Single-residue edits to a minibinder against a bacterial DNA-binding protein

The target was a bacterial DNA-binding protein, possibly a single domain of it.

Target sequence: MTKADLVEEVSGKTGLTRTDVAVVVDIFLEAVKKSLEDGNNIEIRGFGTFKIKQRKARKARNPRTGEEVPVPDRKVPVFKPSNEFKALITKLPLE

Starting minibinder sequence: SRLTKGAAAFFALLIAAKAGNLKYIRDAMQDLIDLLEQVDSKEARETIKLLKKQYKKVKETGKYSIRVLARIAARALKTLKAEHDAQ

This is the structural model for those sequences.
């Protein structure tokens, strides 16, 4: 499922044009990136929270040479699902 | 920005409306109202009136139409976008 597929589905369910939905989706996606870049979380009630998590520095080895290569501290974007969202997924049958 | 917050509230409203979560529907509508109250325009004032009417309907009756909420929320977001582009 692509962004275009989501735009089509939302357009059909809301009665908004595909053009209007596409604009709103693009604004939202850019807003998430910009907000996290600025150090602000984005909570969407009933869905989850986009936020930043800091990962500790570590050392890894180059598999070709065995040489230790430092991996510095870094920030990564993460998504924390709401309890409602987690409950929906927990109900899925196991394979 | 107000546009960023408006986009988040727009999608929170649609998610809440699909889920039938009346409190989250009202909360998202209130977020849009609060943002639009910062905009000095006729379109903002008209959209606030529509949002307040829907807020009251949902609070008092629990009834709503996703298509109606989506149209009003899209007007809100278009108003916030017009304000953003004018800066």
């Amino acid at each position: 499922m692509t962004k275009a597929d989501l735009v089509e589905e939302v357009s059909g369910k809301t009665g908004l044009t595909r053009t209007d939905v596409a604009v709103v989706v693009d604004i939202f996606l850019e807003a998430v990136k910009k907000s996290l870049e600025d150090g602000n979380n984005i909570e969407i009630r009933g869905f989850g929270t986009f936020k930043i998590k800091q990962r500790k520095a570590r050392k890894a080895r180059n598999p070709r040479t065995g040489e230790e290569v430092p991996v510095p501290d870094r920030k990564v974007p993460v998504f924390k699902p709401s309890n409602e969202f987690k409950a929906l997924i927990t109900k899925l049958p196991l394979e | 920005s107000r546009l960023t917050k408006g986009a988040a509230a727009f999608f929170a409203l649609l998610i809440a409306a699909k889920a039938g979560n009346l409190k989250y529907i009202r909360d998202a509508m209130q977020d849009l109202i609060d943002l639009l109250e910062q905009v000095d325009s006729k379109e903002a004032r008209e959209t606030i009136k529509l949002l307040k009417k829907q807020y009251k309907k949902v609070k008092e009756t629990g009834k709503y139409s996703i298509r109606v909420l989506a149209r009003i929320a899209a007007r809100a977001l278009k108003t916030l976008k017009a304000e953003h582009d004018a800066q």

Nothing was measured in the laboratory: all structures were computed, and each outcome was judged from the predicted interface.

The first trial made the edit A8I in helix 1 of the binder. The starting design could not be placed reliably on the target, so the contacts of Ala8 were unknown. Predicted affinity was higher, and the variant became the baseline, the design on which further edits were made. Ile8 packed against target Phe28 and Ile42, suggesting that the larger nonpolar side chain helped anchor the helix on a hydrophobic patch.

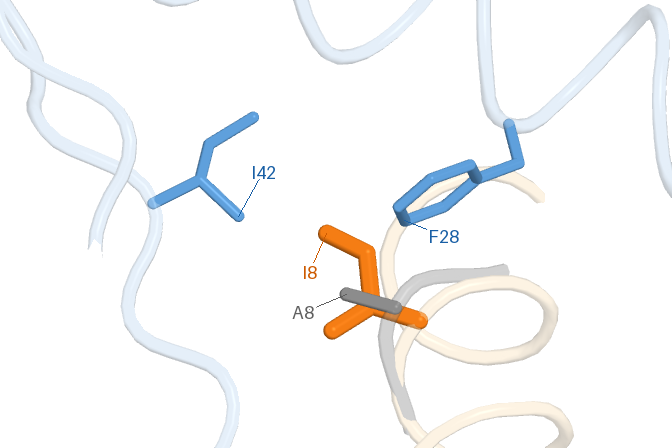
The A8I edit with target Phe28 and Ile42, showing the old side chain in gray, the new one in orange and target residues in blue. In every panel, a dashed line is a polar contact in that particular model; only those that persist from model to model count as bonds in the text.

Trial 2 tested L3M in helix 1, where Leu3 rested against target Ile27. Predicted affinity was essentially unchanged, and the baseline was kept. Met3 only grazed Ile27, so close packing at this position appeared to matter little.

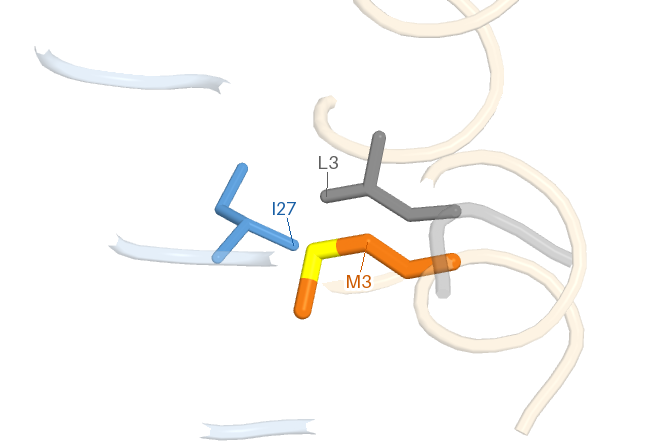
The L3M edit beside target Ile27.

In trial 3, R71E reversed the charge of a helix 4 residue that had no consistent contact with the target. The edit was predicted to be tolerated but was not retained. Glu71 likewise found no stable partner, which probably explained the indifference to charge.

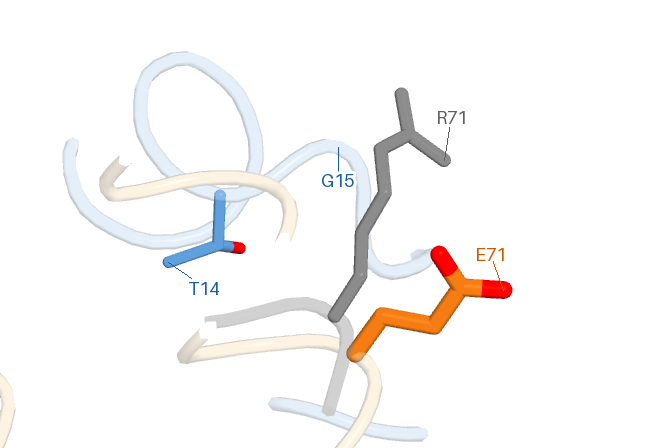
The R71E edit with target Thr14 and Gly15.

Trial 4 introduced F11W in helix 1, where Phe11 lay against target Val24, Val25 and Phe28. The variant was a comparable predicted binder, and phenylalanine stayed. Trp11 preserved those contacts and also reached target Val10. This hydrophobic surface seemed to accept either aromatic ring, with no net benefit from the larger one.

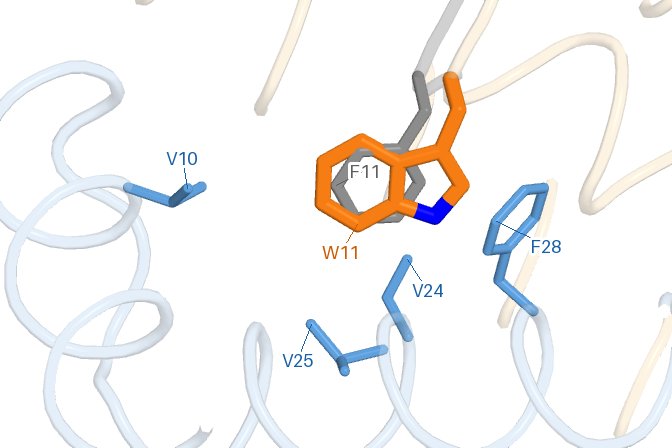
The F11W edit among target Val10, Val24, Val25 and Phe28.

In trial 5, L77V shortened a helix 4 side chain that contacted target Val24. The edit was computed to be favorable and joined A8I in the baseline. Val77 still met Val24, while binder Tyr24 lost its contact with target Gly46. The smaller side chain may have let the helix settle more comfortably, but the contacts gave no clear explanation.

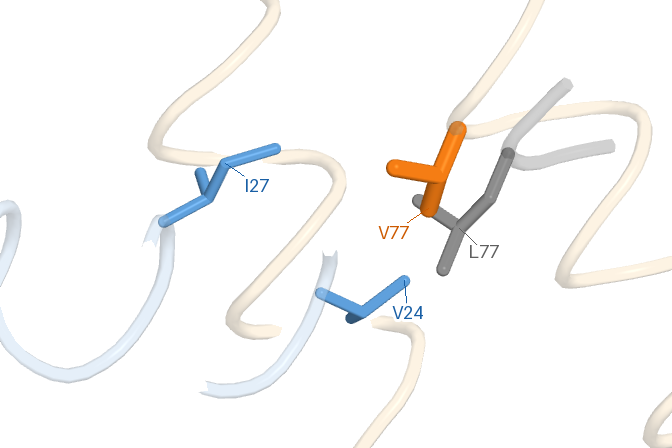
The L77V edit with target Val24 and Ile27.

Trial 6 made D27Q in helix 2, where Asp27 lay against target Arg45 and formed a salt bridge with it. The change was computed to be neutral and was set aside. Gln27 stayed against Arg45 and hydrogen-bonded to it, and the positive charge of binder Lys23 was no longer near that arginine. The new bond and reduced repulsion may have offset the missing salt bridge.

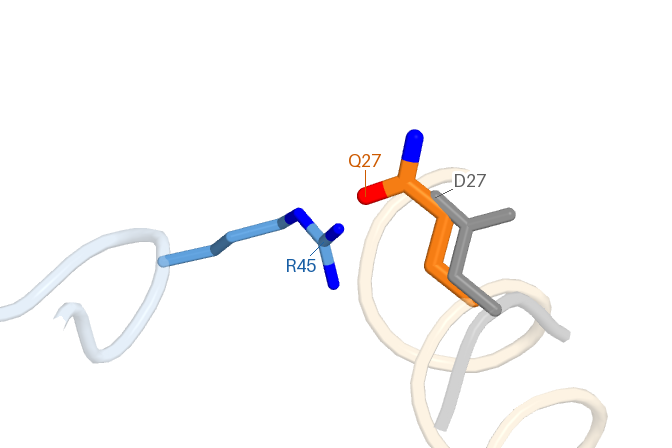
The D27Q edit beside target Arg45.

Trial 7 applied Y24D one turn away on helix 2, where Tyr24 also leaned on target Arg45. Predicted affinity remained about level, so tyrosine was kept. Asp24 maintained the contact and added a salt bridge to Arg45, plausibly replacing the contribution of the ring with a charge attraction of similar value.

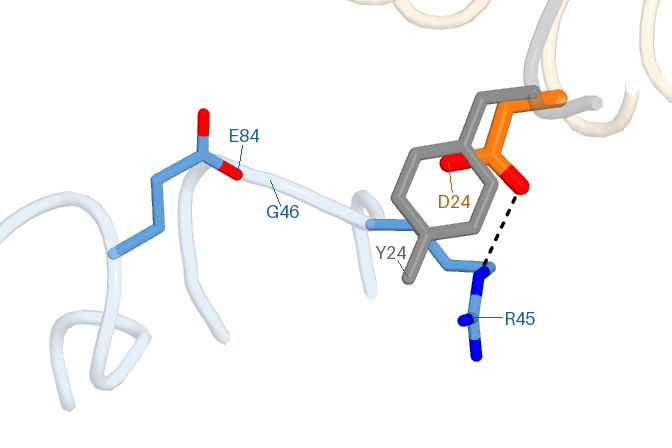
The Y24D edit with target Arg45, Gly46 and Glu84.

In trial 8, A7W replaced a helix 1 alanine that sat against target Ile27 and Phe28. The edit was predicted to be severely damaging and was rejected. With Trp7, the binder no longer had a dependable modelled position on the target. The alanine methyl group probably occupied a tight space that could not hold an indole ring without forcing the surfaces apart.

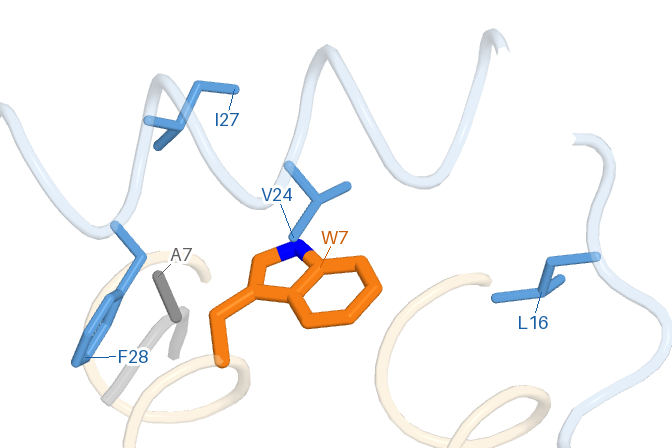
The A7W edit with target Leu16, Val24, Ile27 and Phe28.

Trial 9 tested K56Q in helix 3, where Lys56 made no lasting contact with the target. The edit was expected to have little effect on affinity and was not carried forward. Gln56 also stayed clear of the target, consistent with a position outside the interface.

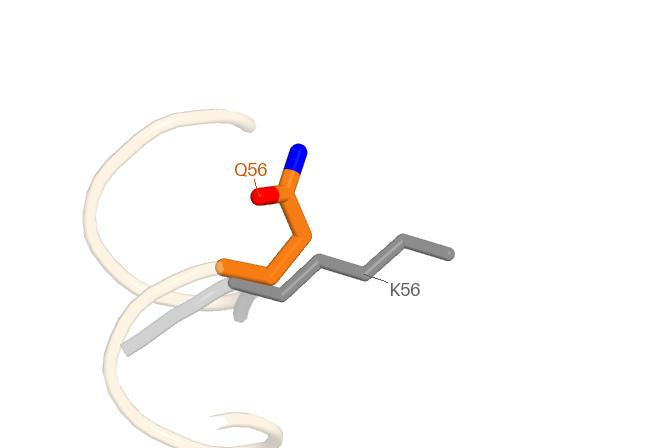
The K56Q edit, with no target residue near enough to be shown.

Trial 10 made I8L, exchanging the isoleucine that contacted target Phe28 and Ile42 for its isomer. The variant was a poorer predicted binder, and Ile8 remained. Leu8 touched the same residues, and binder Lys23 moved away from the like charge of target Arg45, neither of which accounted for the decline. Isoleucine branches closer to the backbone, and that shape may have fitted the patch more closely.

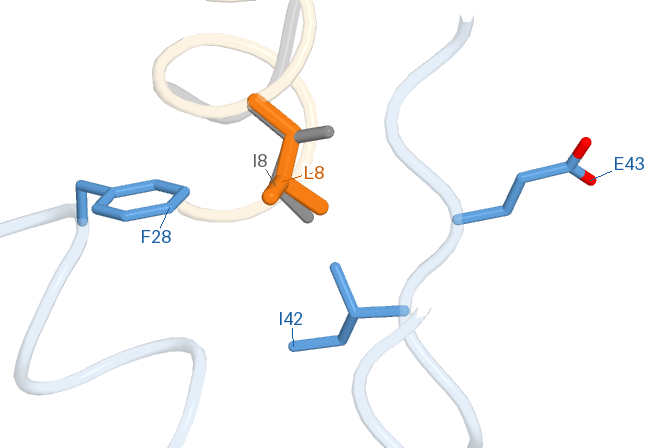
The I8L edit with target Phe28, Ile42 and Glu43.

In trial 11, E83D shortened an acidic helix 4 residue that had no regular partner on the target. Predicted affinity hardly moved, and the baseline stood. Asp83 did not engage the target either. Binder Lys81 gained a contact with target Ile27, apparently of little consequence.

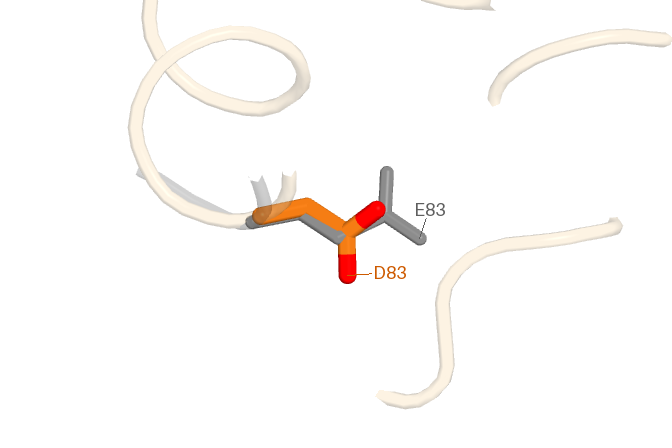
The E83D edit, with no target residue within drawing range.

Trial 12 introduced F10Y in helix 1, where Phe10 packed against target Leu16 and Val24. The edit was computed to be unfavorable and was dropped. Tyr10 kept both contacts, so the likely cost lay in its hydroxyl group, which these nonpolar side chains could not satisfy with a hydrogen bond.

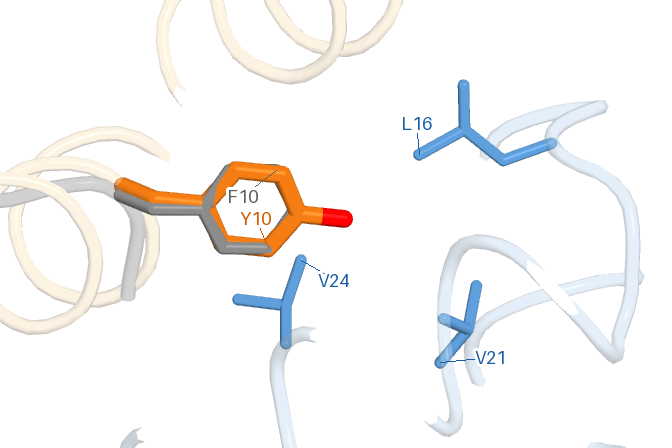
The F10Y edit with target Leu16, Val21 and Val24.

Trial 13 made A7I at the alanine facing target Ile27 and Phe28. Predicted affinity was lower, and Ala7 was retained. Ile7 touched the same residues and binder Tyr24 regained target Gly46, but binder Leu3, Ile8 and Lys81 lost contact with target Ile27, Phe28 and Val23, respectively. The added bulk seemed to lever neighboring side chains off the target, a milder form of the crowding inferred for tryptophan.

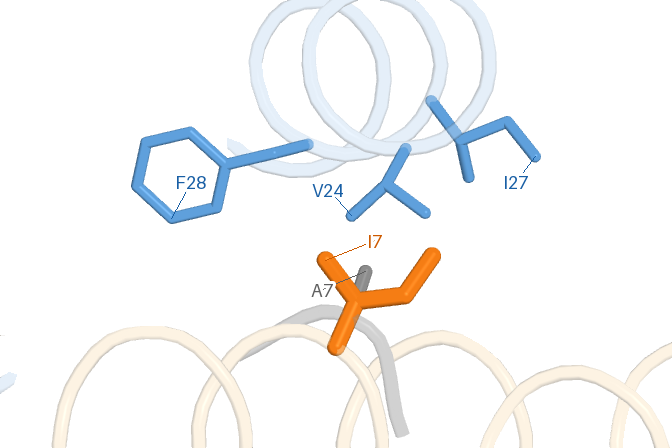
The A7I edit with target Val24, Ile27 and Phe28.

In trial 14, R67K altered a helix 4 arginine that rested on target Thr14 and hydrogen-bonded to the backbone of target Gly12. The substitution was predicted to be tolerated, leaving the baseline as it was. Lys67 kept the Thr14 contact without the hydrogen bond, which suggested that the bond contributed little.

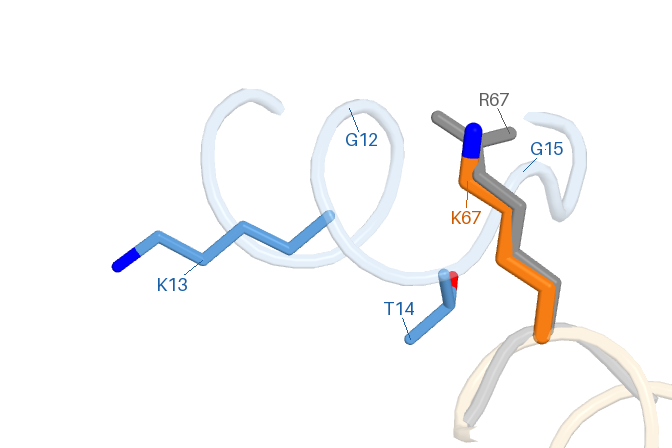
The R67K edit with target Gly12, Lys13, Thr14 and Gly15.

Trial 15 tested A74L in helix 4, where Ala74 touched target Leu16. Predicted affinity was much higher, and the edit entered the baseline alongside A8I/L77V. Leu74 packed against Leu16 and extended to target Asp20. Elsewhere, binder Tyr24 recovered its contact with target Gly46 and formed a hydrogen bond to target Glu84. Leucine probably filled space that alanine had left open, and may have improved the seating of the whole binder.

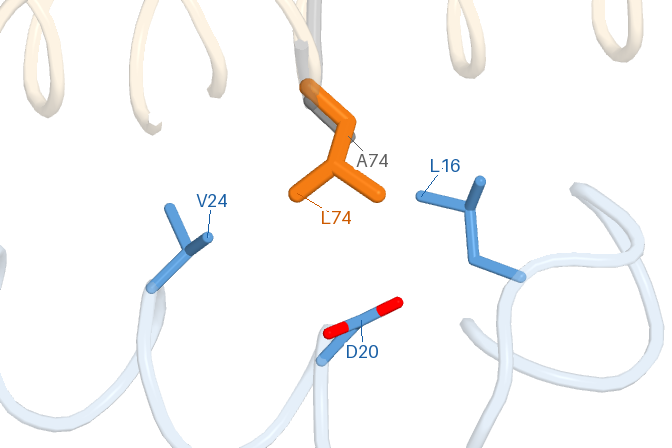
The A74L edit with target Leu16, Asp20 and Val24.

In trial 16, A12M lengthened a helix 1 residue that only brushed target Ile44. The result was a far poorer predicted binder, which was discarded. Met12 packed against Ile44, but binder Ile15 lost its contact with target Phe47. There was probably too little room for methionine, so that its new contact displaced packing one turn along the helix.

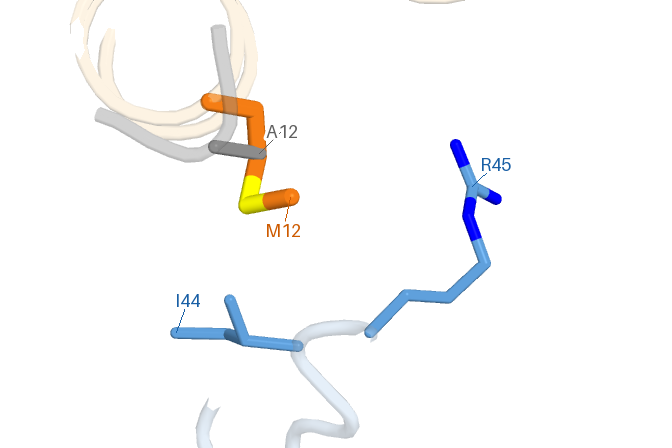
The A12M edit with target Ile44 and Arg45.

Trial 17 made V68E in helix 4, at a valine with no persistent target contact. The edit was computed to be roughly neutral and was not adopted. Glu68 was similarly unengaged. The hydrogen bond from binder Tyr24 to target Glu84 disappeared, implying that it was not essential.

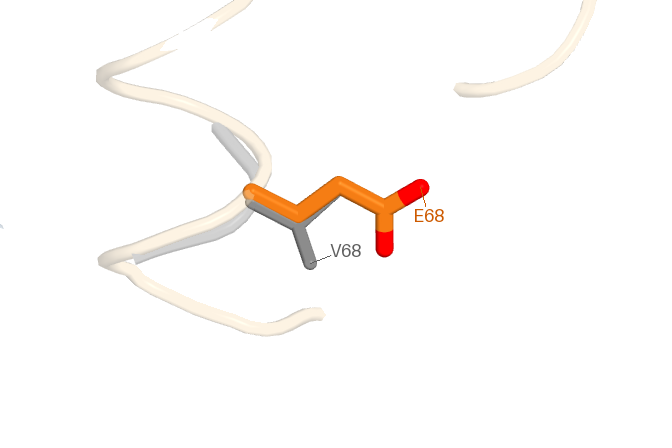
The V68E edit, with no target residue close enough to appear.

Trial 18 applied Y24E to the helix 2 tyrosine, which in this baseline contacted target Arg45 and Gly46 and hydrogen-bonded to target Glu84. The edit was expected to reduce affinity, and Tyr24 stayed. Glu24 kept only the Arg45 contact and formed no salt bridge. Aspartate may have been tolerated earlier because it did form that bridge, and because tyrosine had less to lose in that baseline.

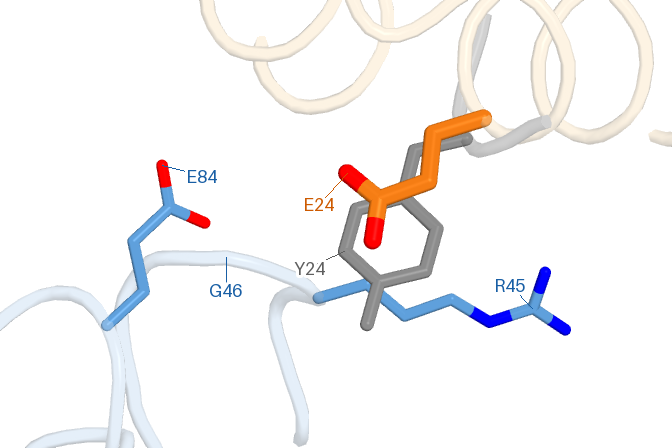
The Y24E edit with target Arg45, Gly46 and Glu84.

In trial 19, T4G removed a helix 1 side chain that lay against target Ala31. The edit was predicted to be advantageous and was kept. Gly4 made only glancing contact with target Ile27 and Ala31, while binder Ile8 now reached Ala31. Although glycine usually destabilizes helices, the loss of bulk near the start of this one may have allowed a closer approach to the target.

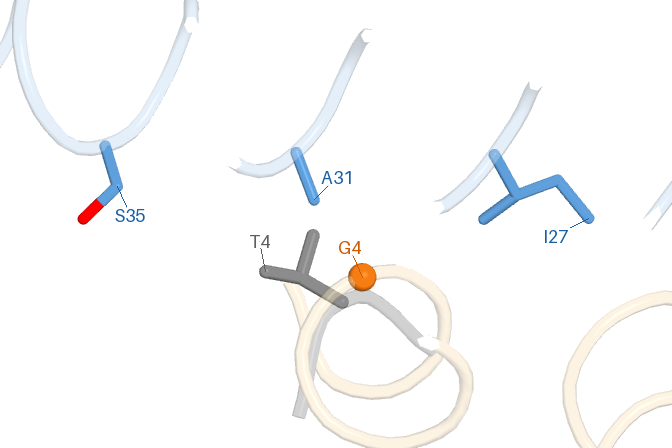
The T4G edit with target Ile27, Ala31 and Ser35.

The best design of the series carried T4G/A8I/A74L/L77V. It was a far better predicted binder than the starting design, and its interface was modelled with confidence.

Final minibinder sequence: SRLGKGAIAFFALLIAAKAGNLKYIRDAMQDLIDLLEQVDSKEARETIKLLKKQYKKVKETGKYSIRVLARIALRAVKTLKAEHDAQ

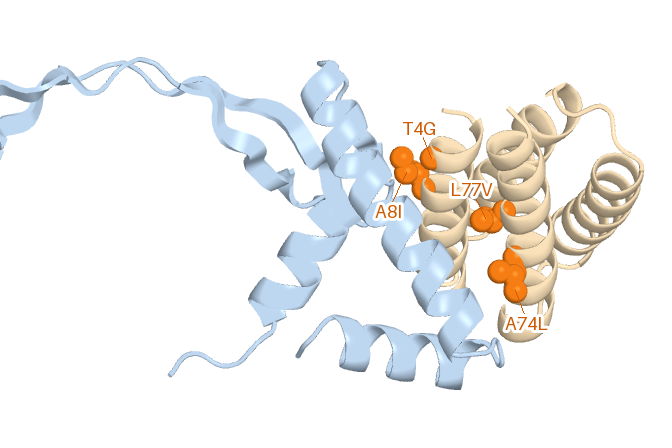
The final complex, with the target in pale blue, the binder in pale orange and the side chains that differ from the start as orange spheres.

Overall, the predictions favored a closely fitted hydrophobic face built from binder helices 1 and 4. On helix 1, this meant isoleucine at position 8 against target Phe28, Ala31 and Ile42, phenylalanine at position 10 against target Leu16 and Val24, and either phenylalanine or tryptophan at position 11. Small residues were preferred around them: glycine at position 4 and alanine at positions 7 and 12. On helix 4, the predictions favored leucine at position 74, against target Leu16 and Asp20, and valine at position 77. The final model also placed binder Ile15 on target Phe47 and binder Lys78 in a salt bridge with target Asp20, although neither position was varied.

Polar contacts were more forgiving. Near target Arg45, binder position 27 accepted aspartate or glutamine, and position 24 suited tyrosine or, in an earlier baseline, aspartate. Edits at binder positions without target contacts made little difference. The changes to avoid, according to the predictions, were added bulk at binder positions 7 and 12 above all, followed by leucine at position 8, tyrosine at position 10 and glutamate at position 24.